# Designing a nanobody against a Burkholderiales helix-turn-helix protein

The target is a helix-turn-helix protein from Burkholderiales, possibly a single domain of it.

Target sequence: MLLNFTITPTRLIDLAKYKSGMELQEMAQELGYDKTRITKLKNGKCALTPTEVKYYADKAGLPFEQTICELELWKNPAAAKVWGVELSAANP

Starting nanobody, numbered sequentially along the chain: QVQLQESGGGLVQPGGSLRLSCAASGSPVSKYQLGWYRQPPGKQREWVATIFTDGVTVYADSVKGRFAISRDNAKNTVYLQMNDLKPEDTAVYYCNANDDDYNSWGQGTQVTVSS

In silico complex, binder last:
Amino acid sequence: MLLNFTITPTRLIDLAKYKSGMELQEMAQELGYDKTRITKLKNGKCALTPTEVKYYADKAGLPFEQTICELELWKNPAAAKVWGVELSAANP
Amino acid sequence: QVQLQESGGGLVQPGGSLRLSCAASGSPVSKYQLGWYRQPPGKQREWVATIFTDGVTVYADSVKGRFAISRDNAKNTVYLQMNDLKPEDTAVYYCNANDDDYNSWGQGTQVTVSS
Repeated sequence: MLLNFTITPTRLIDLAKYKSGMELQEMAQELGYDKTRITKLKNGKCALTPTEVKYYADKAGLPFEQTICELELWKNPAAAKVWGVELSAANP
Repeated sequence: QVQLQESGGGLVQPGGSLRLSCAASGSPVSKYQLGWYRQPPGKQREWVATIFTDGVTVYADSVKGRFAISRDNAKNTVYLQMNDLKPEDTAVYYCNANDDDYNSWGQGTQVTVSS
């Protein structure tokens, strides 16, 4: 785990809301979609695009590159074994 | 539906400490993202801290290192330990329980840090 907690779509979007003071509908409007997409992102019905990850990470004050990698590991746990991240995560 | 009741507010000197409690009823706190918000005099309500359902905690920059959110599932209660209090921390503090469908608030407890 590269951050001090596991990044998920729910945590990323909610942190963006908490830290920016914006409502979910306001953020959806800036990105050009409705709140229904946010629900699907949180439920795993669709995936965050790199642009959405950048947007929410900036609002949440999180580094983009680390955030997108952590989301990939959450989405595809098998990638950790291929990347070797799980074996080396404790020794940065 | 979860109902929330804050307590533990009061008057404290700068540098002092308070522990706020938020007792929940009607549903286990473990099912919700739990948070604290505050409304300073004449200002909008602002986020302070959140504890996610898995126990991970996050804080607003203005309180990080001074405040600690925690939860006790057996007592169905969430806490905010406030240390090194400053006059800027003066506000009504609200407990919040949130899931994807519901957003519940307590009535608030006043914290006053006298200069």

All structures and binding effects described here are computed, and none has been measured.

## The three CDR loops

### What does Q33W + D100S do to the starting design?

The nanobody's Gln33, in CDR1, hydrogen-bonds to the target's Asp14 and Tyr18. Its Asp100, in CDR3, only grazes target Lys42.

Result: Predicted binding is reduced, so the starting design remains the reference, the best design so far. The mutant has no reliable pose. Tryptophan may be too bulky for this polar spot, though the serine could also contribute.

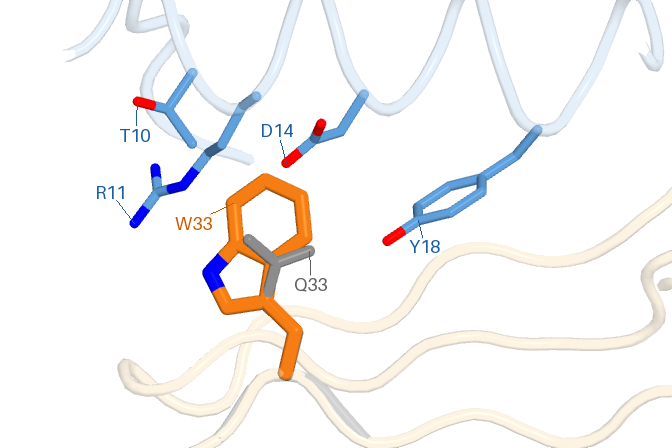
Q33W on the earlier design's pose near target Thr10, Arg11, Asp14 and Tyr18, with the old side chain gray, the new one orange and target residues blue. Dashes in these pictures mark polar contacts in a single prediction; the description keeps to bonds found in a majority of the models.

### How does V56P + N98D fare?

Val56 in CDR2 rests against the target's Phe5, while Asn98 in CDR3 makes no lasting contact.

Result: Predicted binding is improved, and this mutant becomes the reference. Pro56 still lies against Phe5, now joined by the nanobody's Phe52, and Asp98 forms a salt bridge with target Lys17. The new charge pair is a plausible cause, and proline may also stiffen CDR2.

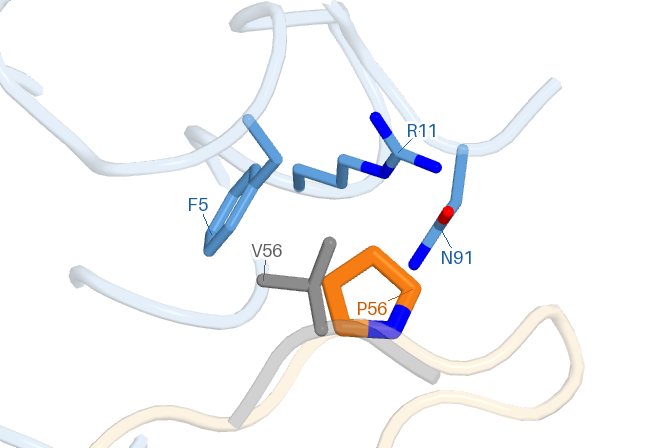
V56P with target Phe5, Arg11 and Asn91.

## CDR2 and the acidic stretch of CDR3

### What happens with F52R + D100E?

Phe52 in CDR2 touches the target's Phe5, Arg11, Asp14 and Tyr18. In this reference, Asp100 bridges to target Lys42, leans on Leu24 and sits near the like-charged Asp14.

Result: Predicted affinity falls sharply. No convincing complex emerges. An arginine at 52 would bring positive charge next to Arg11, which may matter more than lengthening the acid at 100, but the effects cannot be separated.

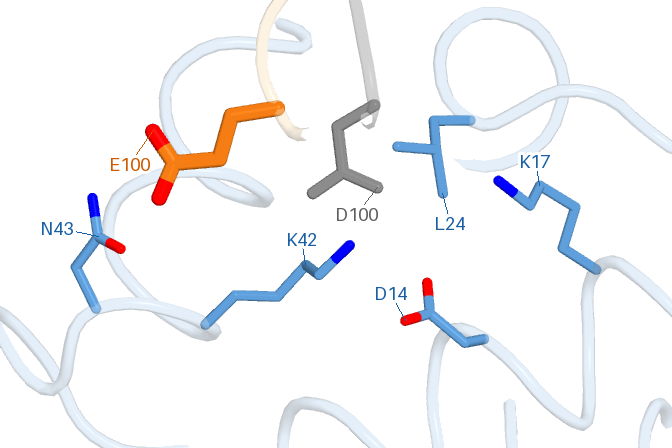
D100E on the earlier design's pose, with target Asp14, Lys17, Leu24, Lys42 and Asn43.

### How does the interface respond to D54L + D100V?

Both mutations swap an acid for a hydrophobic residue. Asp54 in CDR2 pairs with the target's Arg11, and Asp100 with its Lys42.

Result: The pair is computed to be strongly unfavorable. The model cannot place the nanobody with confidence, probably because neither replacement can complement a positive charge.

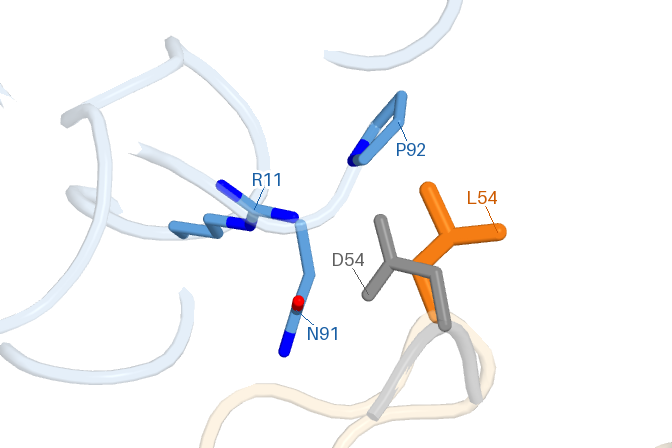
D54L on the earlier design's pose, with target Arg11, Asn91 and Pro92.

### What about D54S + P56V?

Here Asp54, the partner of target Arg11, becomes small and neutral. Pro56, which touches target Phe5, reverts to valine.

Result: Predicted binding is much weaker. The pose is again uncertain. Valine was compatible with a defined pose in the starting design, so suspicion falls on losing the Arg11 salt bridge, although the reversion may add to the cost.

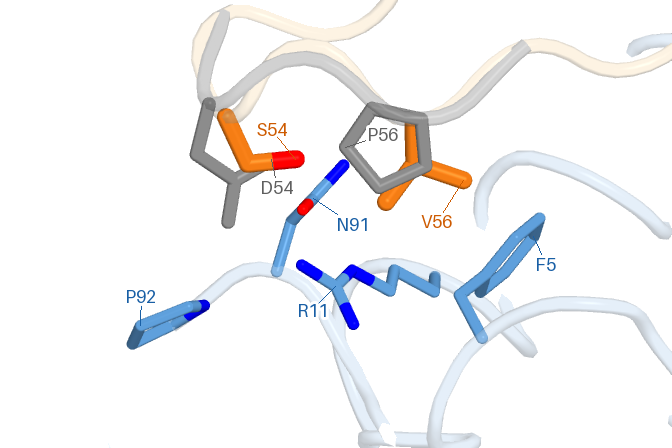
D54S + P56V on the earlier design's pose, with target Phe5, Arg11, Asn91 and Pro92.

### What is the effect of D98V alone?

Asp98 makes the salt bridge to Lys17, on a target helix. Valine is similar in size but nonpolar.

Result: Predicted affinity drops steeply. This single mutation leaves no dependable pose, which suggests that the site beside Lys17 needs a polar, preferably charged, partner.

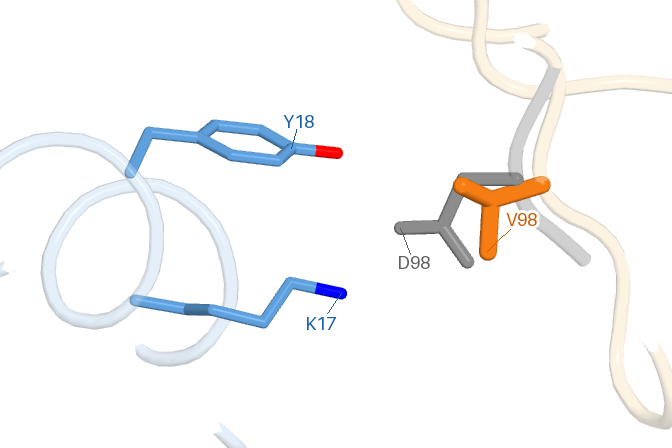
D98V on the earlier design's pose, with target Lys17 and Tyr18.

### Where does T57L + D100L lead?

Thr57 in CDR2 just brushes the target's Phe5. Asp100 contacts target Leu24 and pairs with Lys42, close to the negative Asp14.

Result: Predicted binding is reduced. Leu57 remains marginal to the interface, while Leu100 settles against target Lys42 and Asn43. That packing probably does not repay the lost salt bridge.

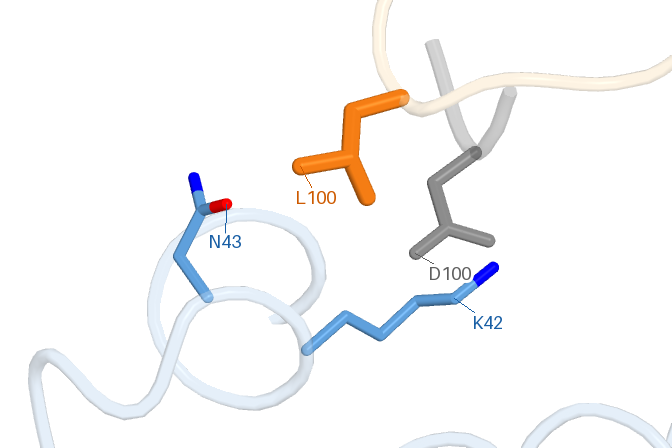
D100L with target Lys42 and Asn43, the old binder laid onto the new pose.

## CDR1 and the Lys35 contact

### What does V29I + Q33N change?

Both positions lie in CDR1. Val29 has no consistent target contact, and in the current reference Gln33 hydrogen-bonds only to target Asp14.

Result: Predicted affinity rises, making this the new reference. Ile29 stays off the interface, while Asn33 hydrogen-bonds to both Asp14 and Tyr18 and nestles against the tyrosine ring. Elsewhere, Pro56 reaches target Arg11, Phe52 leaves Tyr18, and Asp98 gains a hydrogen bond to Tyr18 while nearing Asp14. The shorter amide seems to fit better, though an indirect effect of Ile29 is possible.

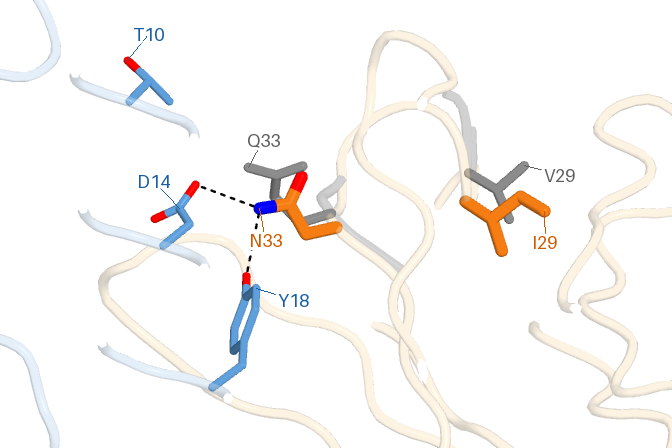
V29I + Q33N with target Thr10, Asp14 and Tyr18.

### How much does D101T matter?

Asp101 in CDR3 forms a salt bridge with the target's Lys35. Threonine is polar but uncharged.

Result: Predicted binding is essentially unchanged, and the reference stays. Thr101 makes no regular contact, Phe52 picks up target Leu15, and Pro56 loses Arg11. The Lys35 bridge appears dispensable, perhaps because water competes well for these charges.

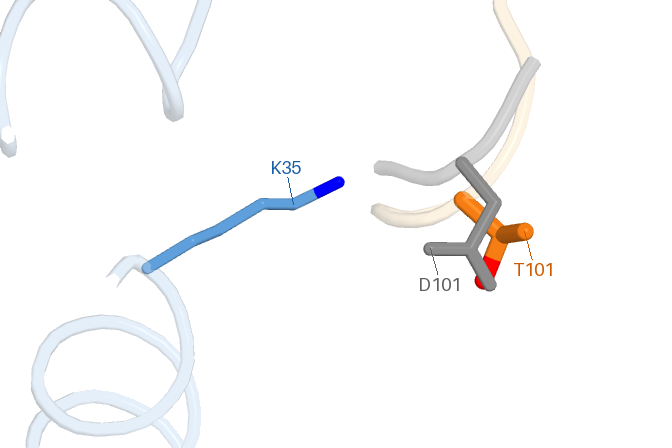
D101T with target Lys35.

## The surface from Phe5 to Tyr18

### What comes of F52G + P56E?

Phe52 and Pro56 both press against the target's Phe5 and Arg11. One loses its side chain, and the other becomes an acid.

Result: This combination is computed to be highly unfavorable. No trustworthy pose is found. The mutations probably strip away nonpolar cover for Phe5 and the stem of Arg11, and may also loosen CDR2.

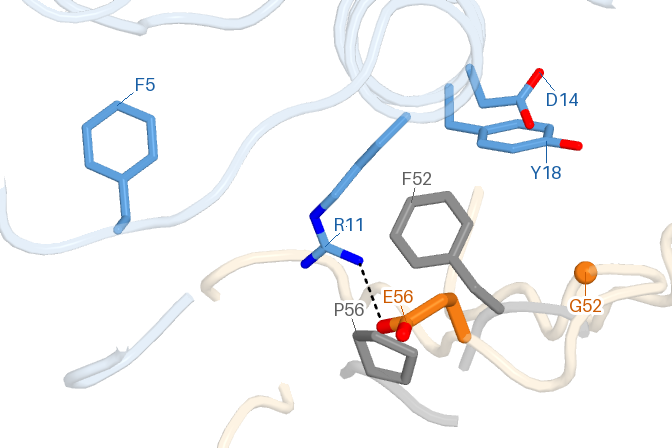
F52G + P56E with target Phe5, Arg11, Asp14 and Tyr18.

### What if amide and acid trade places in N33D + D98N?

Asn33 hydrogen-bonds to target Asp14 and Tyr18. Asp98 pairs with target Lys17 and both touches and hydrogen-bonds to Tyr18, with Asp14 nearby.

Result: Predicted binding is weaker. Asp33 keeps its Tyr18 contacts but now faces Asp14 with a like charge. Asn98 still touches Tyr18 but offers Lys17 only a hydrogen bond, and Pro56 slips off Arg11. Net charge is the same, so its placement seems to be what counts.

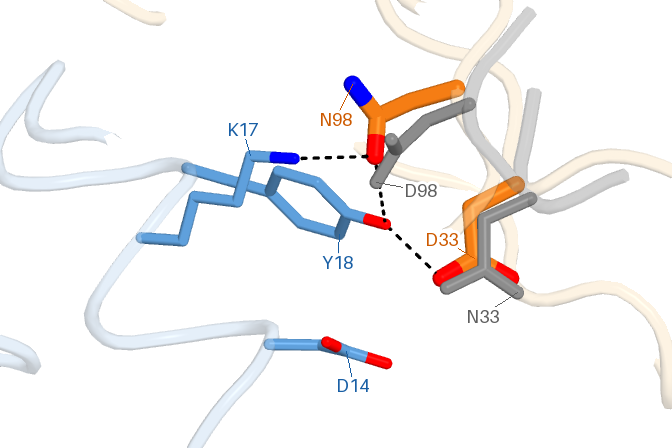
N33D + D98N with target Asp14, Lys17 and Tyr18.

### What does T50Y do?

Thr50 in CDR2 sits against the target's Tyr18. The mutation puts a large aromatic ring in its place.

Result: Predicted binding is greatly reduced. Tyr50 still touches Tyr18, so the contacts do not explain the drop. Crowding is one possibility.

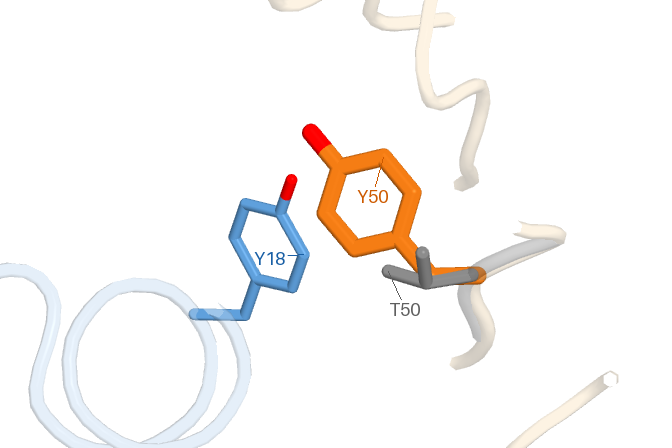
T50Y with target Tyr18.

### And F52L?

Phe52 lies against target Phe5 and Arg11. Leucine is also hydrophobic, but smaller and not aromatic.

Result: The mutation is computed to be favorable and is carried into the reference. Leu52 retains only Arg11, yet salt bridges appear from framework Asp61 to target Lys19 and from Asp100 to target Lys17. Asp98 eases away from Asp14 and no longer lies against the Tyr18 ring. The smaller residue may let the nanobody settle into better charge pairing.

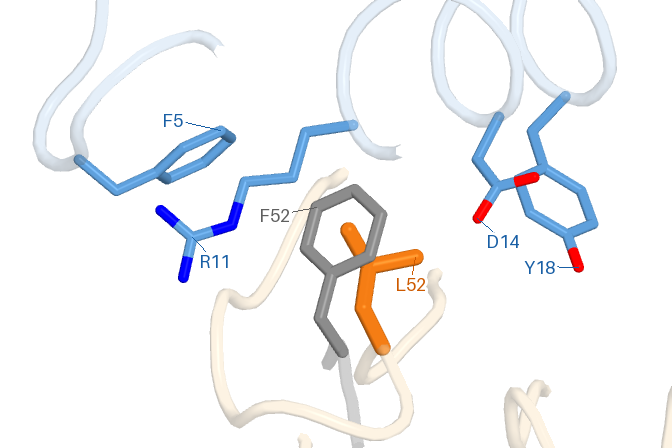
F52L with target Phe5, Arg11, Asp14 and Tyr18.

## CDR3 and the neighbors of Tyr18

### How does T50E + D98E compare?

Thr50 contacts the target's Tyr18. Asp98 hydrogen-bonds to the same tyrosine and bridges to target Lys17.

Result: Predicted affinity falls a long way. The model finds no well-defined complex. Glutamate at 50 may bury a charge, and at 98 it may be too long to serve both partners. Either could be responsible.

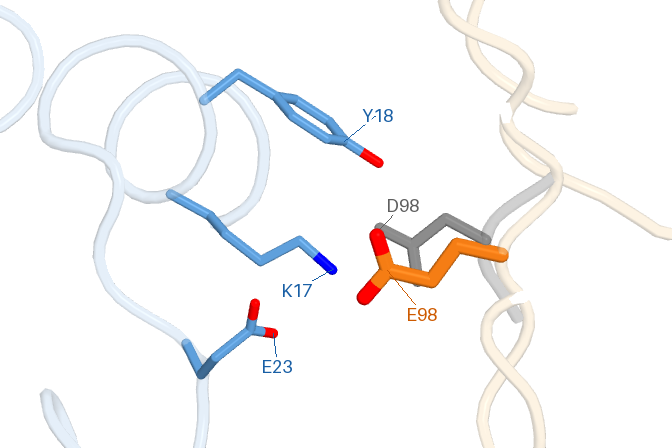
D98E on the earlier design's pose, with target Lys17, Tyr18 and Glu23.

### What follows from D101W + N103G?

Both positions are in CDR3. Asp101 pairs with target Lys35, and Asn103 makes glancing contact with target Glu23.

Result: Predicted binding is reduced. Trp101 spreads across target Leu24, Gln25, Lys35 and Ile38, while Gly103 has no steady partner. The Asp61–Lys19 bridge and Pro56–Arg11 contact vanish, Asp100 trades its Lys17 bridge for a backbone hydrogen bond, and Asp98 moves back toward Asp14 and Tyr18. Since threonine was tolerated at 101, these shifts or the glycine are likelier causes than losing the Lys35 bridge.

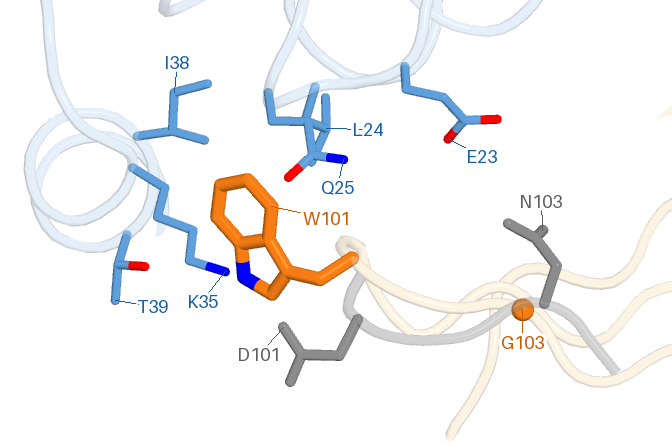
D101W + N103G with target Glu23, Leu24, Gln25, Lys35, Ile38 and Thr39.

### What is the outcome of N33H + N103S?

Asn33 hydrogen-bonds to the target's Asp14 and Tyr18, while Asn103 only skims its Glu23.

Result: The pair is computed to be unfavorable. His33 touches both Asp14 and Tyr18 but hydrogen-bonds only to Asp14, and Ser103 makes no stable contact. Leu52 shifts from Arg11 to Tyr18, and Asp100 loses its Lys17 bridge. The ring may be too large here, though the serine's share is unknown.

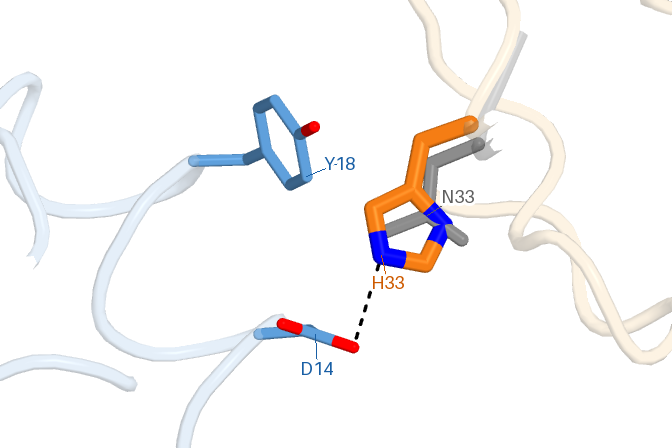
N33H with target Asp14 and Tyr18.

### What does D98S do?

Asp98 engages target Lys17 through its charge and Tyr18 through a hydrogen bond. Serine offers a hydroxyl and no charge.

Result: Predicted binding is far weaker. Ser98 preserves the Tyr18 hydrogen bond, but the Lys17 salt bridge is gone, as is the one from Asp100 to Lys17. Hydrogen bonding alone seems unable to replace the charge.

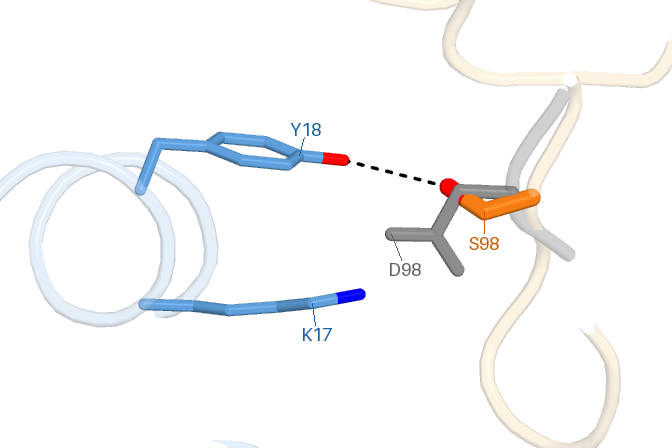
D98S with target Lys17 and Tyr18.

## What this target wants from a binder

The best design carries V29I, Q33N, F52L, V56P and N98D. Its interface is modelled with confidence, and its predicted binding is much stronger than that of the starting nanobody.

Final sequence: QVQLQESGGGLVQPGGSLRLSCAASGSPISKYNLGWYRQPPGKQREWVATILTDGPTVYADSVKGRFAISRDNAKNTVYLQMNDLKPEDTAVYYCNADDDDYNSWGQGTQVTVSS

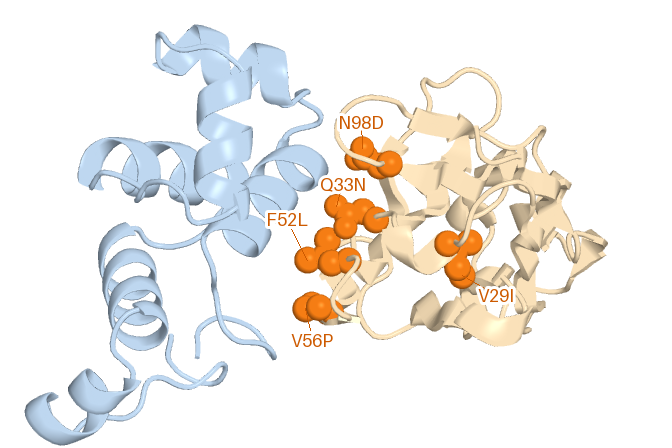
The final complex, with the target pale blue, the nanobody pale orange and side chains that differ from the start as orange spheres.

The predictions favor aspartates facing the target's positive charges. The clearest case is Asp98 opposite Lys17, where valine or serine alone is very costly. Asp54 opposite Arg11 and Asp100 opposite Lys17 and Lys42 also look worth keeping, though they were only changed alongside other residues. Framework Asp61 adds a bridge to Lys19, while the one from Asp101 to Lys35 appears optional.

Around the target's Asp14 and Tyr18, the predictions favor compact, neutral, polar residues: asparagine at 33 and threonine at 50. Toward its Phe5 and Arg11, they favor modest nonpolar ones, Leu52 and Pro56. Val58 against target Phe5 and Leu15, and Trp47 against Tyr18 and Lys19, complete the interface but were never varied.

The predictions argue against large rings at 33 or 50, an acid at 33 facing Asp14, arginine or glycine at 52, and hydrophobic replacements for the key aspartates. Apart from T50Y and D98V, those warnings rest on paired mutations.